Student: The target is a DUF5675 domain-containing protein from Bacteroidales.

Its sequence is: MKTLTLTRIAKRADYTIGRLEDENGVKICDTLEPTWRDFKGGELKVPRKSAVPEGTYPVVVTKSKKFGKYLPLLVGVPGFEGIRIHSGNTANDTEGCILVGQNLIKGKVLLSRLTLEKLMRLIENEKRIFLTIK

The starting minibinder is: MRDYTESERAFLEELVDAARAILERAGIDRPTGAEFVDALEEALRYIREHFETDLLGVGEEYIRYMRREYQ

Backbone model:
């Protein structure tokens, strides 16, 4: 079993920066998502512009028709469908999916393809994967 | 400069993006060719430090080509 933790560390008007860590607290990479919403506090989802709710989600590696390759898929995300972890650089590259990379510039993650390859090597042979988002 | 594979081109595009980020953080808006090549080298060192990739040699080859072009 592999457990990953995404900690959201910067919540801005149009993007959310996070840190992805393994079960030992070792940083794997930075992340970028759309705007964080306080769903528990009653904030409503803005379609295609909202980060997924906090929680612990099973993750399965399946082939994405959109990207033509195997990518992590979050299972059972309330109010969202098709939430994957994939490559991209800015909030304009996601409608709710989690982008991975290096947060070298404000509002962006760079080296995203290299970062995704690194993440996939860590998880692609794991039988059970869980992601905690907090 | 040789023809790059799709993977090599994608890697080089990301190397260049990282170099531009280095220049931006240094406040260099209009870099000289030498400054750009130096940023490419710093970006490649960052990649070497944080990733295991067989494309580091492609980065080194590209940097050598670019340094010749800007001298």
């Amino acid at each position: 079993m592999k457990t990953l933790t995404l900690t959201r560390i910067a919540k801005r008007a149009d993007y959310t920066i996070g840190r992805l860590e393994d079960e030992n607290g070792v940083k794997i990479c930075d992340t970028l998502e759309p705007t964080w919403r306080d769903f528990k506090g009653g904030e409503l989802k803005v379609p295609r512009k909202s980060a997924v709710p906090e929680g612990t989600y099973p993750v399965v590696v399946t082939k994405s028709k959109k990207f033509g390759k195997y990518l992590p898929l979050l299972v059972g995300v309330p109010g969202f469908e098709g939430i994957r972890i994939h490559s991209g650089n800015t909030a304009n590259d996601t409608e709710g999916c989690i982008l991975v990379g290096q947060n070298l510039i404000k509002g962006k993650v760079l080296l995203s393809r290299l970062t995704l390859e690194k993440l996939m090597r860590l998880i692609e042979n794991e039988k059970r994967i869980f992601l905690t988002i907090k | 400069m040789r023809d790059y594979t799709e993977s090599e081109r994608a890697f080089l595009e990301e190397l260049v993006d990282a170099a531009r980020a280095i220049l931006e953080r240094a406040g260099i808006d209009r870099p000289t060719g030498a400054e750009f090549v130096d940023a490419l080298e710093e970006a490649l060192r960052y990649i070497r430090e944080h990733f295991e990739t067989d494309l580091l040699g492609v980065g080194e080859e590209y940097i050598r080509y670019m340094r010749r072009e800007y001298q």

Tutor: All the structures and binding effects we discuss are computed predictions, not measurements.

Student: The binder's loop residue Phe51 rests against the target's Gln102, Leu111, Leu114, Thr115 and Lys118. Is the Phe51 to His mutant predicted to be a stronger binder?

Tutor: No, it's predicted to be far weaker, with no reliable placement on the target. Histidine keeps a ring but is smaller and more polar, so it probably suits the target's two leucines poorly. The starting design remains our template, the best design so far.

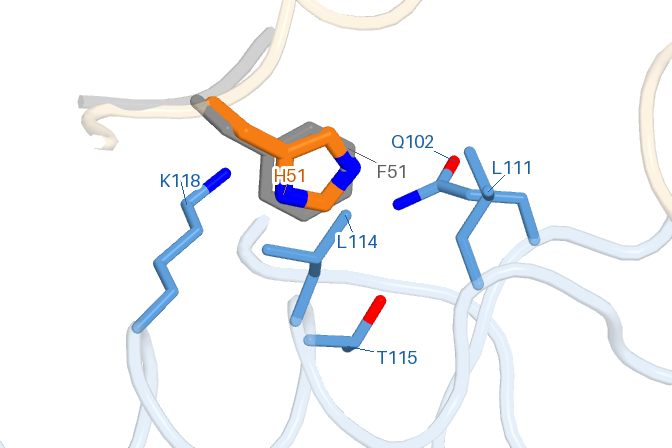
Binder Phe51 to His, with the old side chain gray, the new one orange, and target Gln102, Leu111, Leu114, Thr115 and Lys118 blue. The close-ups each come from a single predicted structure, whose polar contacts are dashed; only those that persist from model to model count as bonds in the text.

Student: Glu24, in the binder's first helix, touches target Ile105. Does Glu24 to Leu favour binding or disfavour it?

Tutor: Neither, the predictions suggest, so the template stays. Leucine still touches target Ile105, while binder His50 loses its backbone hydrogen bond to target Lys118. Simply making this side chain hydrophobic seems insufficient.

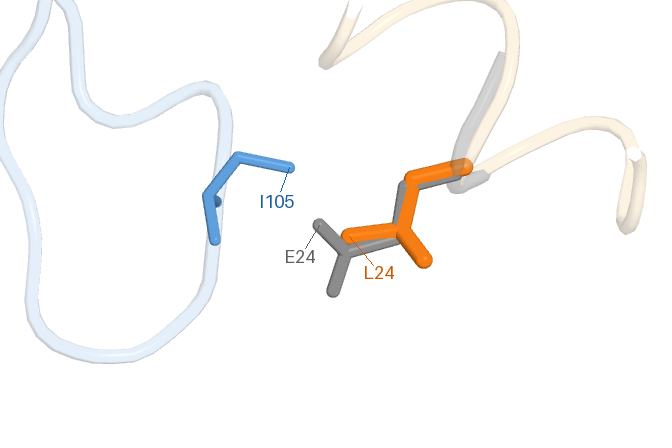
Binder Glu24 to Leu beside target Ile105.

Student: Binder Ala10, in the first helix, only grazes target Arg113, while Phe51 covers the patch around target Leu111 and Leu114. Is Ala10 to Thr with Phe51 to Pro predicted to strengthen or weaken binding?

Tutor: To weaken it greatly, and no trustworthy complex emerges. Proline removes the aromatic ring and constrains the loop's backbone, a plausible cause, though the threonine's share can't be separated.

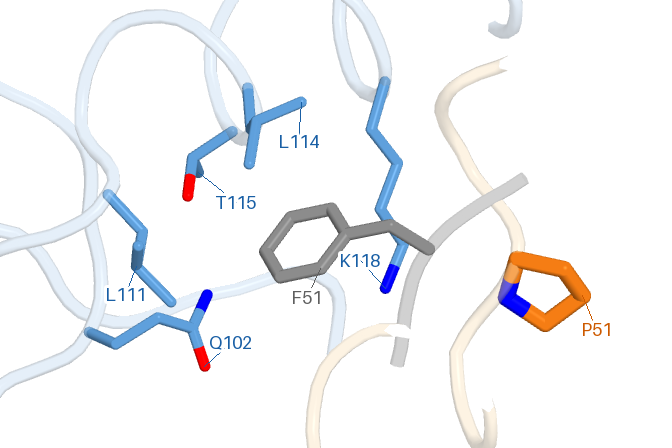
Binder Phe51 to Pro, overlaid on the template's pose, with target Gln102, Leu111, Leu114, Thr115 and Lys118.

Student: In the binder's first helix, Glu14 touches target Leu111 and Arg113 and hydrogen-bonds to the target backbone at Ser112, Arg113 and Leu114. Binder Ala18 touches target Leu111. Does Glu14 to Asn with Ala18 to Leu make a stronger binder?

Tutor: No, predicted binding is much weaker, and the binder's position becomes uncertain. Asparagine is shorter and uncharged, so it may fail to reach those backbone groups. This mutant alone can't tell us which edit is responsible.

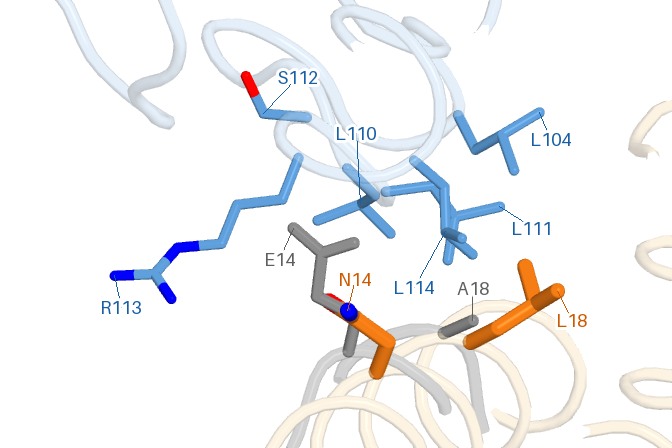
Binder Glu14 to Asn and Ala18 to Leu near target Leu111, Ser112, Arg113 and Leu114.

Student: Binder Ala18 meets target Leu111, and Ala21, a helical turn along, just brushes target Leu104, Ile105 and Leu110. Does Ala18 to Met with Ala21 to Phe favour binding or disfavour it?

Tutor: Neither, as modelled, so the pair isn't kept. Methionine reaches target Leu104 and Leu111, phenylalanine settles against target Leu104, Ile105 and Leu110, and binder Thr53 gains contact with target Leu114. However, binder Glu24 leaves target Ile105, and binder Tyr46 loses its packing against target Gln102 and Leu104. The gains and losses may cancel.

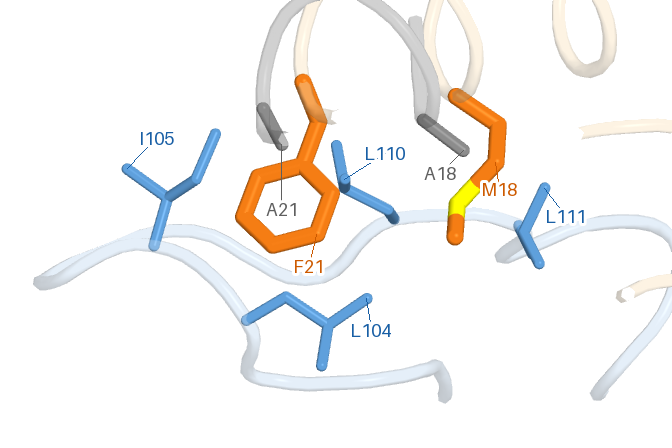
Binder Ala18 to Met and Ala21 to Phe with target Leu104, Ile105, Leu110 and Leu111.

Student: On the binder's first helix, Phe11 leans on target Leu114, and Glu14 bonds to the target backbone. Is Phe11 to Asp with Glu14 to Arg predicted to strengthen or weaken binding?

Tutor: To weaken it sharply, leaving no dependable bound arrangement. Either edit could be responsible: aspartate puts a charge beside a hydrophobic side chain, and arginine can't accept hydrogen bonds as glutamate does.

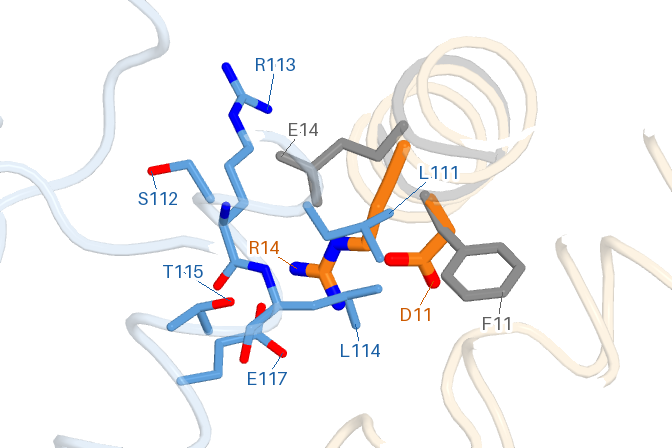
Binder Phe11 to Asp and Glu14 to Arg, overlaid on the template's pose, near target Ser112, Arg113 and Leu114.

Student: Thr53, in a binder loop, hardly reaches target Leu114. Is the Thr53 to Met mutant a stronger binder?

Tutor: No, it's predicted to be weaker, although methionine now lies against that leucine. The contacts don't explain the loss, and they show that added contact needn't help.

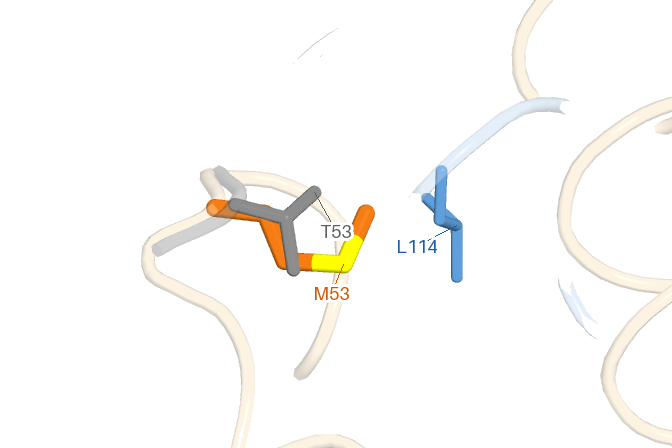
Binder Thr53 to Met beside target Leu114.

Student: Back to binder Phe11, which sits against target Leu114. Does Phe11 to Leu favour binding or disfavour it?

Tutor: It disfavours binding in the predictions. The contact survives, but the smaller leucine perhaps covers target Leu114 less fully than a broad aromatic ring does.

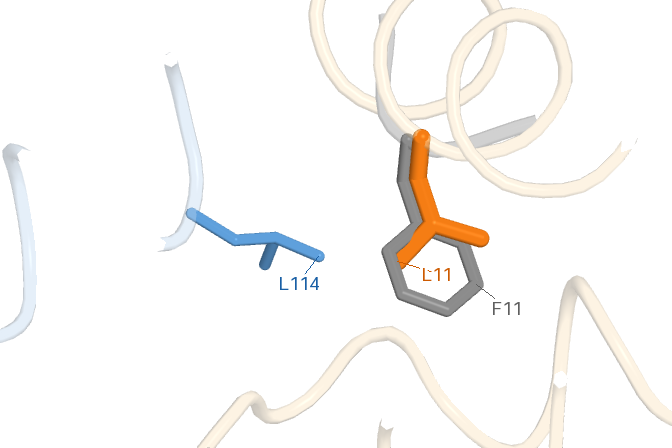
Binder Phe11 to Leu beside target Leu114.

Student: Binder Glu24 lies against target Ile105. Is the Glu24 to Tyr mutant predicted to strengthen or weaken binding?

Tutor: It's predicted to strengthen it, and this mutant becomes the template. The partner is still target Ile105. Since leucine makes little difference here, the benefit may come from tyrosine's flat ring covering the isoleucine while its hydroxyl stays compatible with water.

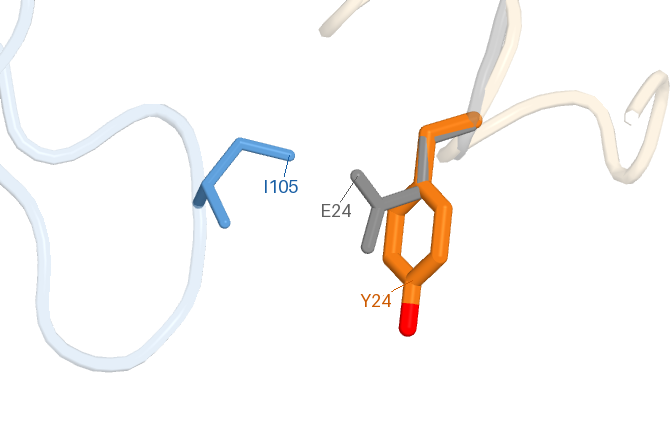
Binder Glu24 to Tyr beside target Ile105.

Student: Binder Ala18 touches target Leu111, while Tyr65, in the binder's third helix, has no lasting contact with the target. Does Ala18 to Leu with Tyr65 to Glu make a stronger binder?

Tutor: Yes, it's predicted to be stronger, and both edits join Tyr24 in the template. Binder Leu18 touches target Leu111, binder Glu65 makes no regular contact, and binder His50 loses its backbone hydrogen bond to target Lys118. Leucine may fill the space better than alanine, but neither edit is tested alone. The result also points to Glu14 to Asn as the likelier problem in the earlier pairing with Leu18.

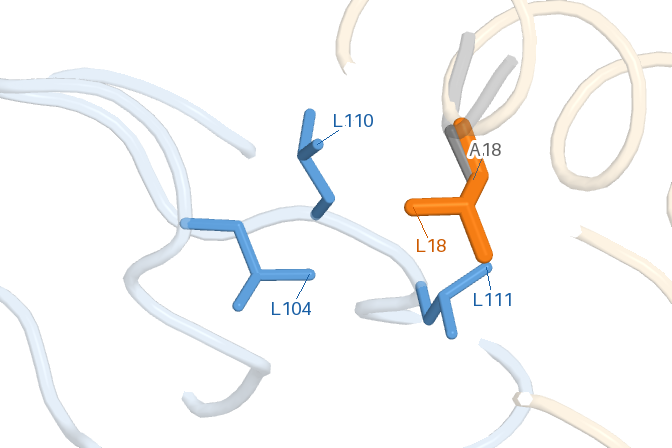
Binder Ala18 to Leu with target Leu104, Leu110 and Leu111.

Student: The binder's loop residue Glu52 hydrogen-bonds through its backbone to target Arg121. Does Glu52 to Asp favour binding or disfavour it?

Tutor: Neither, it seems from the predictions, so glutamate stays. Aspartate keeps the same bond and charge. A bond made by the backbone probably depends little on side-chain length.

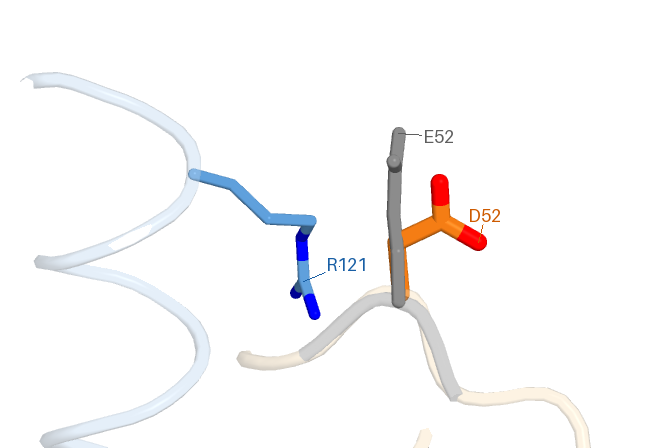
Binder Glu52 to Asp beside target Arg121.

Student: Arg25, in the binder's first helix, touches target Ile105, while Leu55, in its third, has no consistent target partner. Is Arg25 to Glu with Leu55 to Phe predicted to strengthen or weaken binding?

Tutor: It's predicted to weaken it. Glutamate still touches target Ile105 and phenylalanine finds no partner, so the contacts offer no explanation. Either the charge reversal or the added bulk could matter.

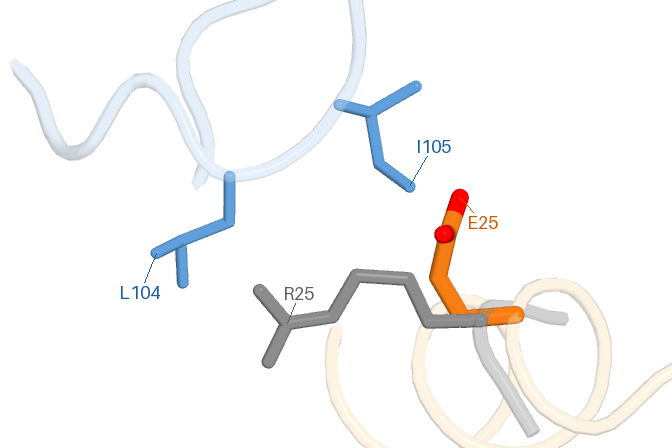
Binder Arg25 to Glu with target Leu104 and Ile105.

Student: Neither Thr32, in a binder loop, nor Val37, in its second helix, stays in touch with the target. Does Thr32 to Ser with Val37 to Leu make a stronger binder?

Tutor: No, it's expected to bind about as well, and the template is unchanged. Neither new residue engages the target, and such conservative edits are probably easy to accommodate.

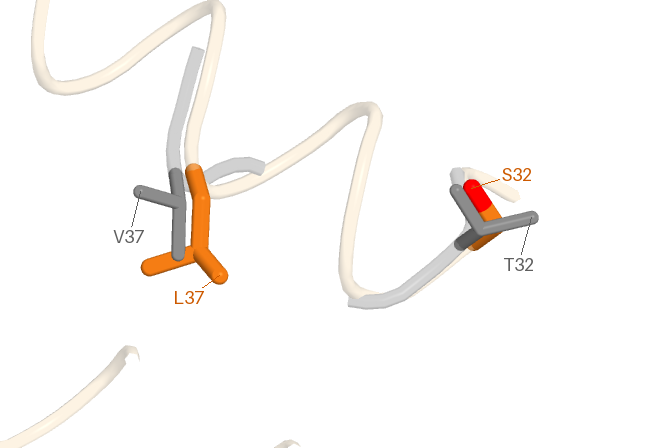
Binder Thr32 to Ser and Val37 to Leu, with no target residue close enough to show.

Student: Binder Arg30 is another loop residue without a regular target contact. Does Arg30 to Glu favour binding or disfavour it?

Tutor: It disfavours predicted binding. Glutamate makes no lasting contact either, so the cause is unclear. Reversing the charge might disturb interactions within the binder.

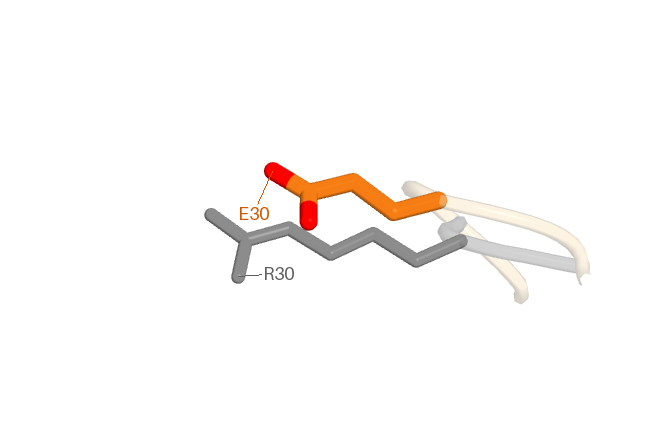
Binder Arg30 to Glu, with no target residue near enough to draw.

Student: Binder Leu18 touches target Leu111. Tyr46, in the binder's second helix, hydrogen-bonds to target Gln102 and nestles against that residue and target Leu104 and Leu111. Is Leu18 to Met with Tyr46 to Thr predicted to strengthen or weaken binding?

Tutor: To weaken it greatly. Methionine touches target Leu104 and Leu111, but threonine keeps none of tyrosine's contacts, and binder Phe51 loses touch with target Gln102. Losing the ring and its far-reaching hydroxyl is the likelier cause, since binder Met18 is tolerated alongside Phe21, though this pair doesn't isolate it.

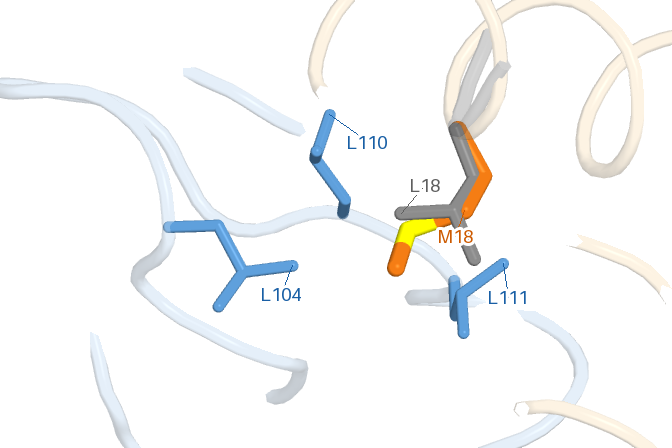
Binder Leu18 to Met with target Leu104, Leu110 and Leu111.

Student: Binder Val37 has no settled contact with the target. Does Val37 to Leu alone make a stronger binder?

Tutor: No, predicted binding is about the same, so valine stays. Leucine remains out of the interface. Binder Arg25 gains a hydrogen bond to the backbone of target Leu104, apparently with little benefit.

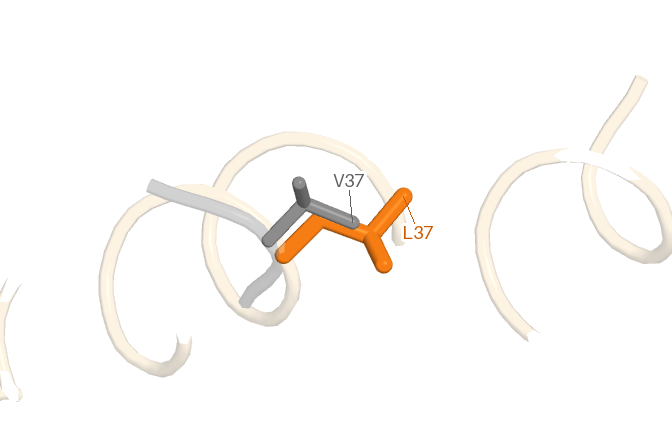
Binder Val37 to Leu, with no target residue within drawing range.

Student: Asp3, in the loop at the binder's amino terminus, has no persistent target partner. Does Asp3 to Glu favour binding or disfavour it?

Tutor: Neither, as computed, and it isn't kept. Glutamate preserves the charge and also finds no partner, which probably explains why little changes.

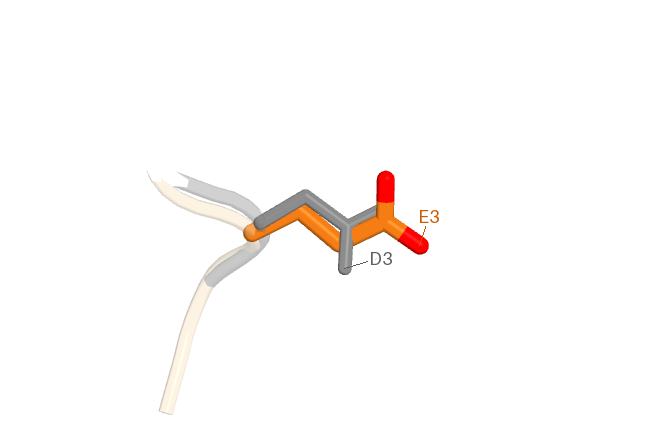
Binder Asp3 to Glu, with no target residue close enough to appear.

Student: Binder Glu14 touches target Leu111 and Arg113 and bonds to the target backbone from Ser112 to Leu114. Is the Glu14 to Phe mutant predicted to strengthen or weaken binding?

Tutor: It's predicted to weaken it severely, and the binder can't be placed with confidence. Here the edit stands alone, so position 14 itself matters. A phenyl ring can't replace those hydrogen bonds. Glutamate probably caps exposed backbone NH groups at the start of a target helix, which also fits the mutants carrying asparagine or arginine.

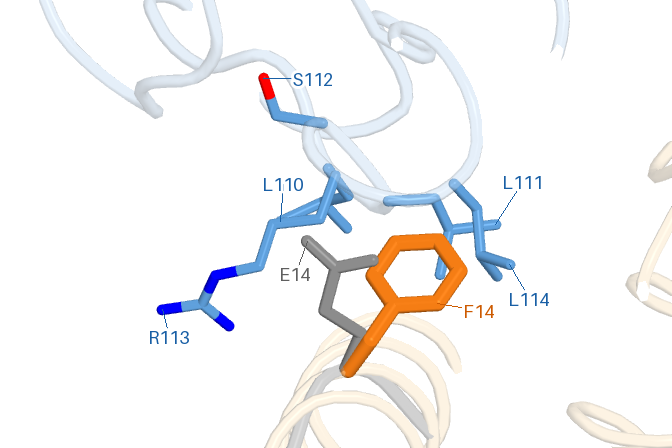
Binder Glu14 to Phe, overlaid on the template's pose, near target Leu111, Ser112, Arg113 and Leu114.

Student: Which design is best overall?

Tutor: The template carrying Glu24 to Tyr, Ala18 to Leu and Tyr65 to Glu. It's predicted to bind far better than the starting design, with a confidently modelled interface.

Its sequence is: MRDYTESERAFLEELVDLARAILYRAGIDRPTGAEFVDALEEALRYIREHFETDLLGVGEEYIREMRREYQ

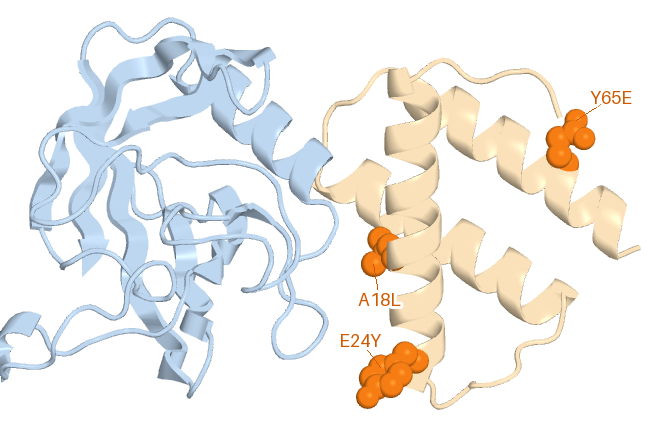
The final complex, with the target pale blue, the binder pale orange, and binder Leu18, Tyr24 and Glu65 as orange spheres.

Student: So what does this target want from a binder?

Tutor: The predictions favour hydrophobic cover for the target's Leu104, Ile105, Leu111 and Leu114, anchored by well-placed hydrogen bonds. The clearest preferences in the binder are glutamate at 14, for the target backbone from Ser112 to Leu114, and phenylalanine at 51, over target Leu111 and Leu114. Tyrosine at binder position 46, bonding to target Gln102, also looks important, though that evidence comes from paired edits.

Along the binder's first helix, the predictions prefer phenylalanine to leucine at 11, and tyrosine to glutamate or leucine at 24. Leucine at 18 is favoured together with glutamate at 65. The final model also has binder Ile47 against target Leu111 and Leu114, and a salt bridge from binder Glu13 to target Arg113, though no edit tests either. Binder position 52 meets target Arg121 through its backbone and accepts either acidic residue.

The predictions argue against replacing the binder's Glu14, shrinking its interface aromatics or making them more polar, putting methionine at 53, or reversing the charge at 30. They also disfavour Arg25 to Glu paired with Leu55 to Phe, and they suggest little gain from conservative edits away from the interface.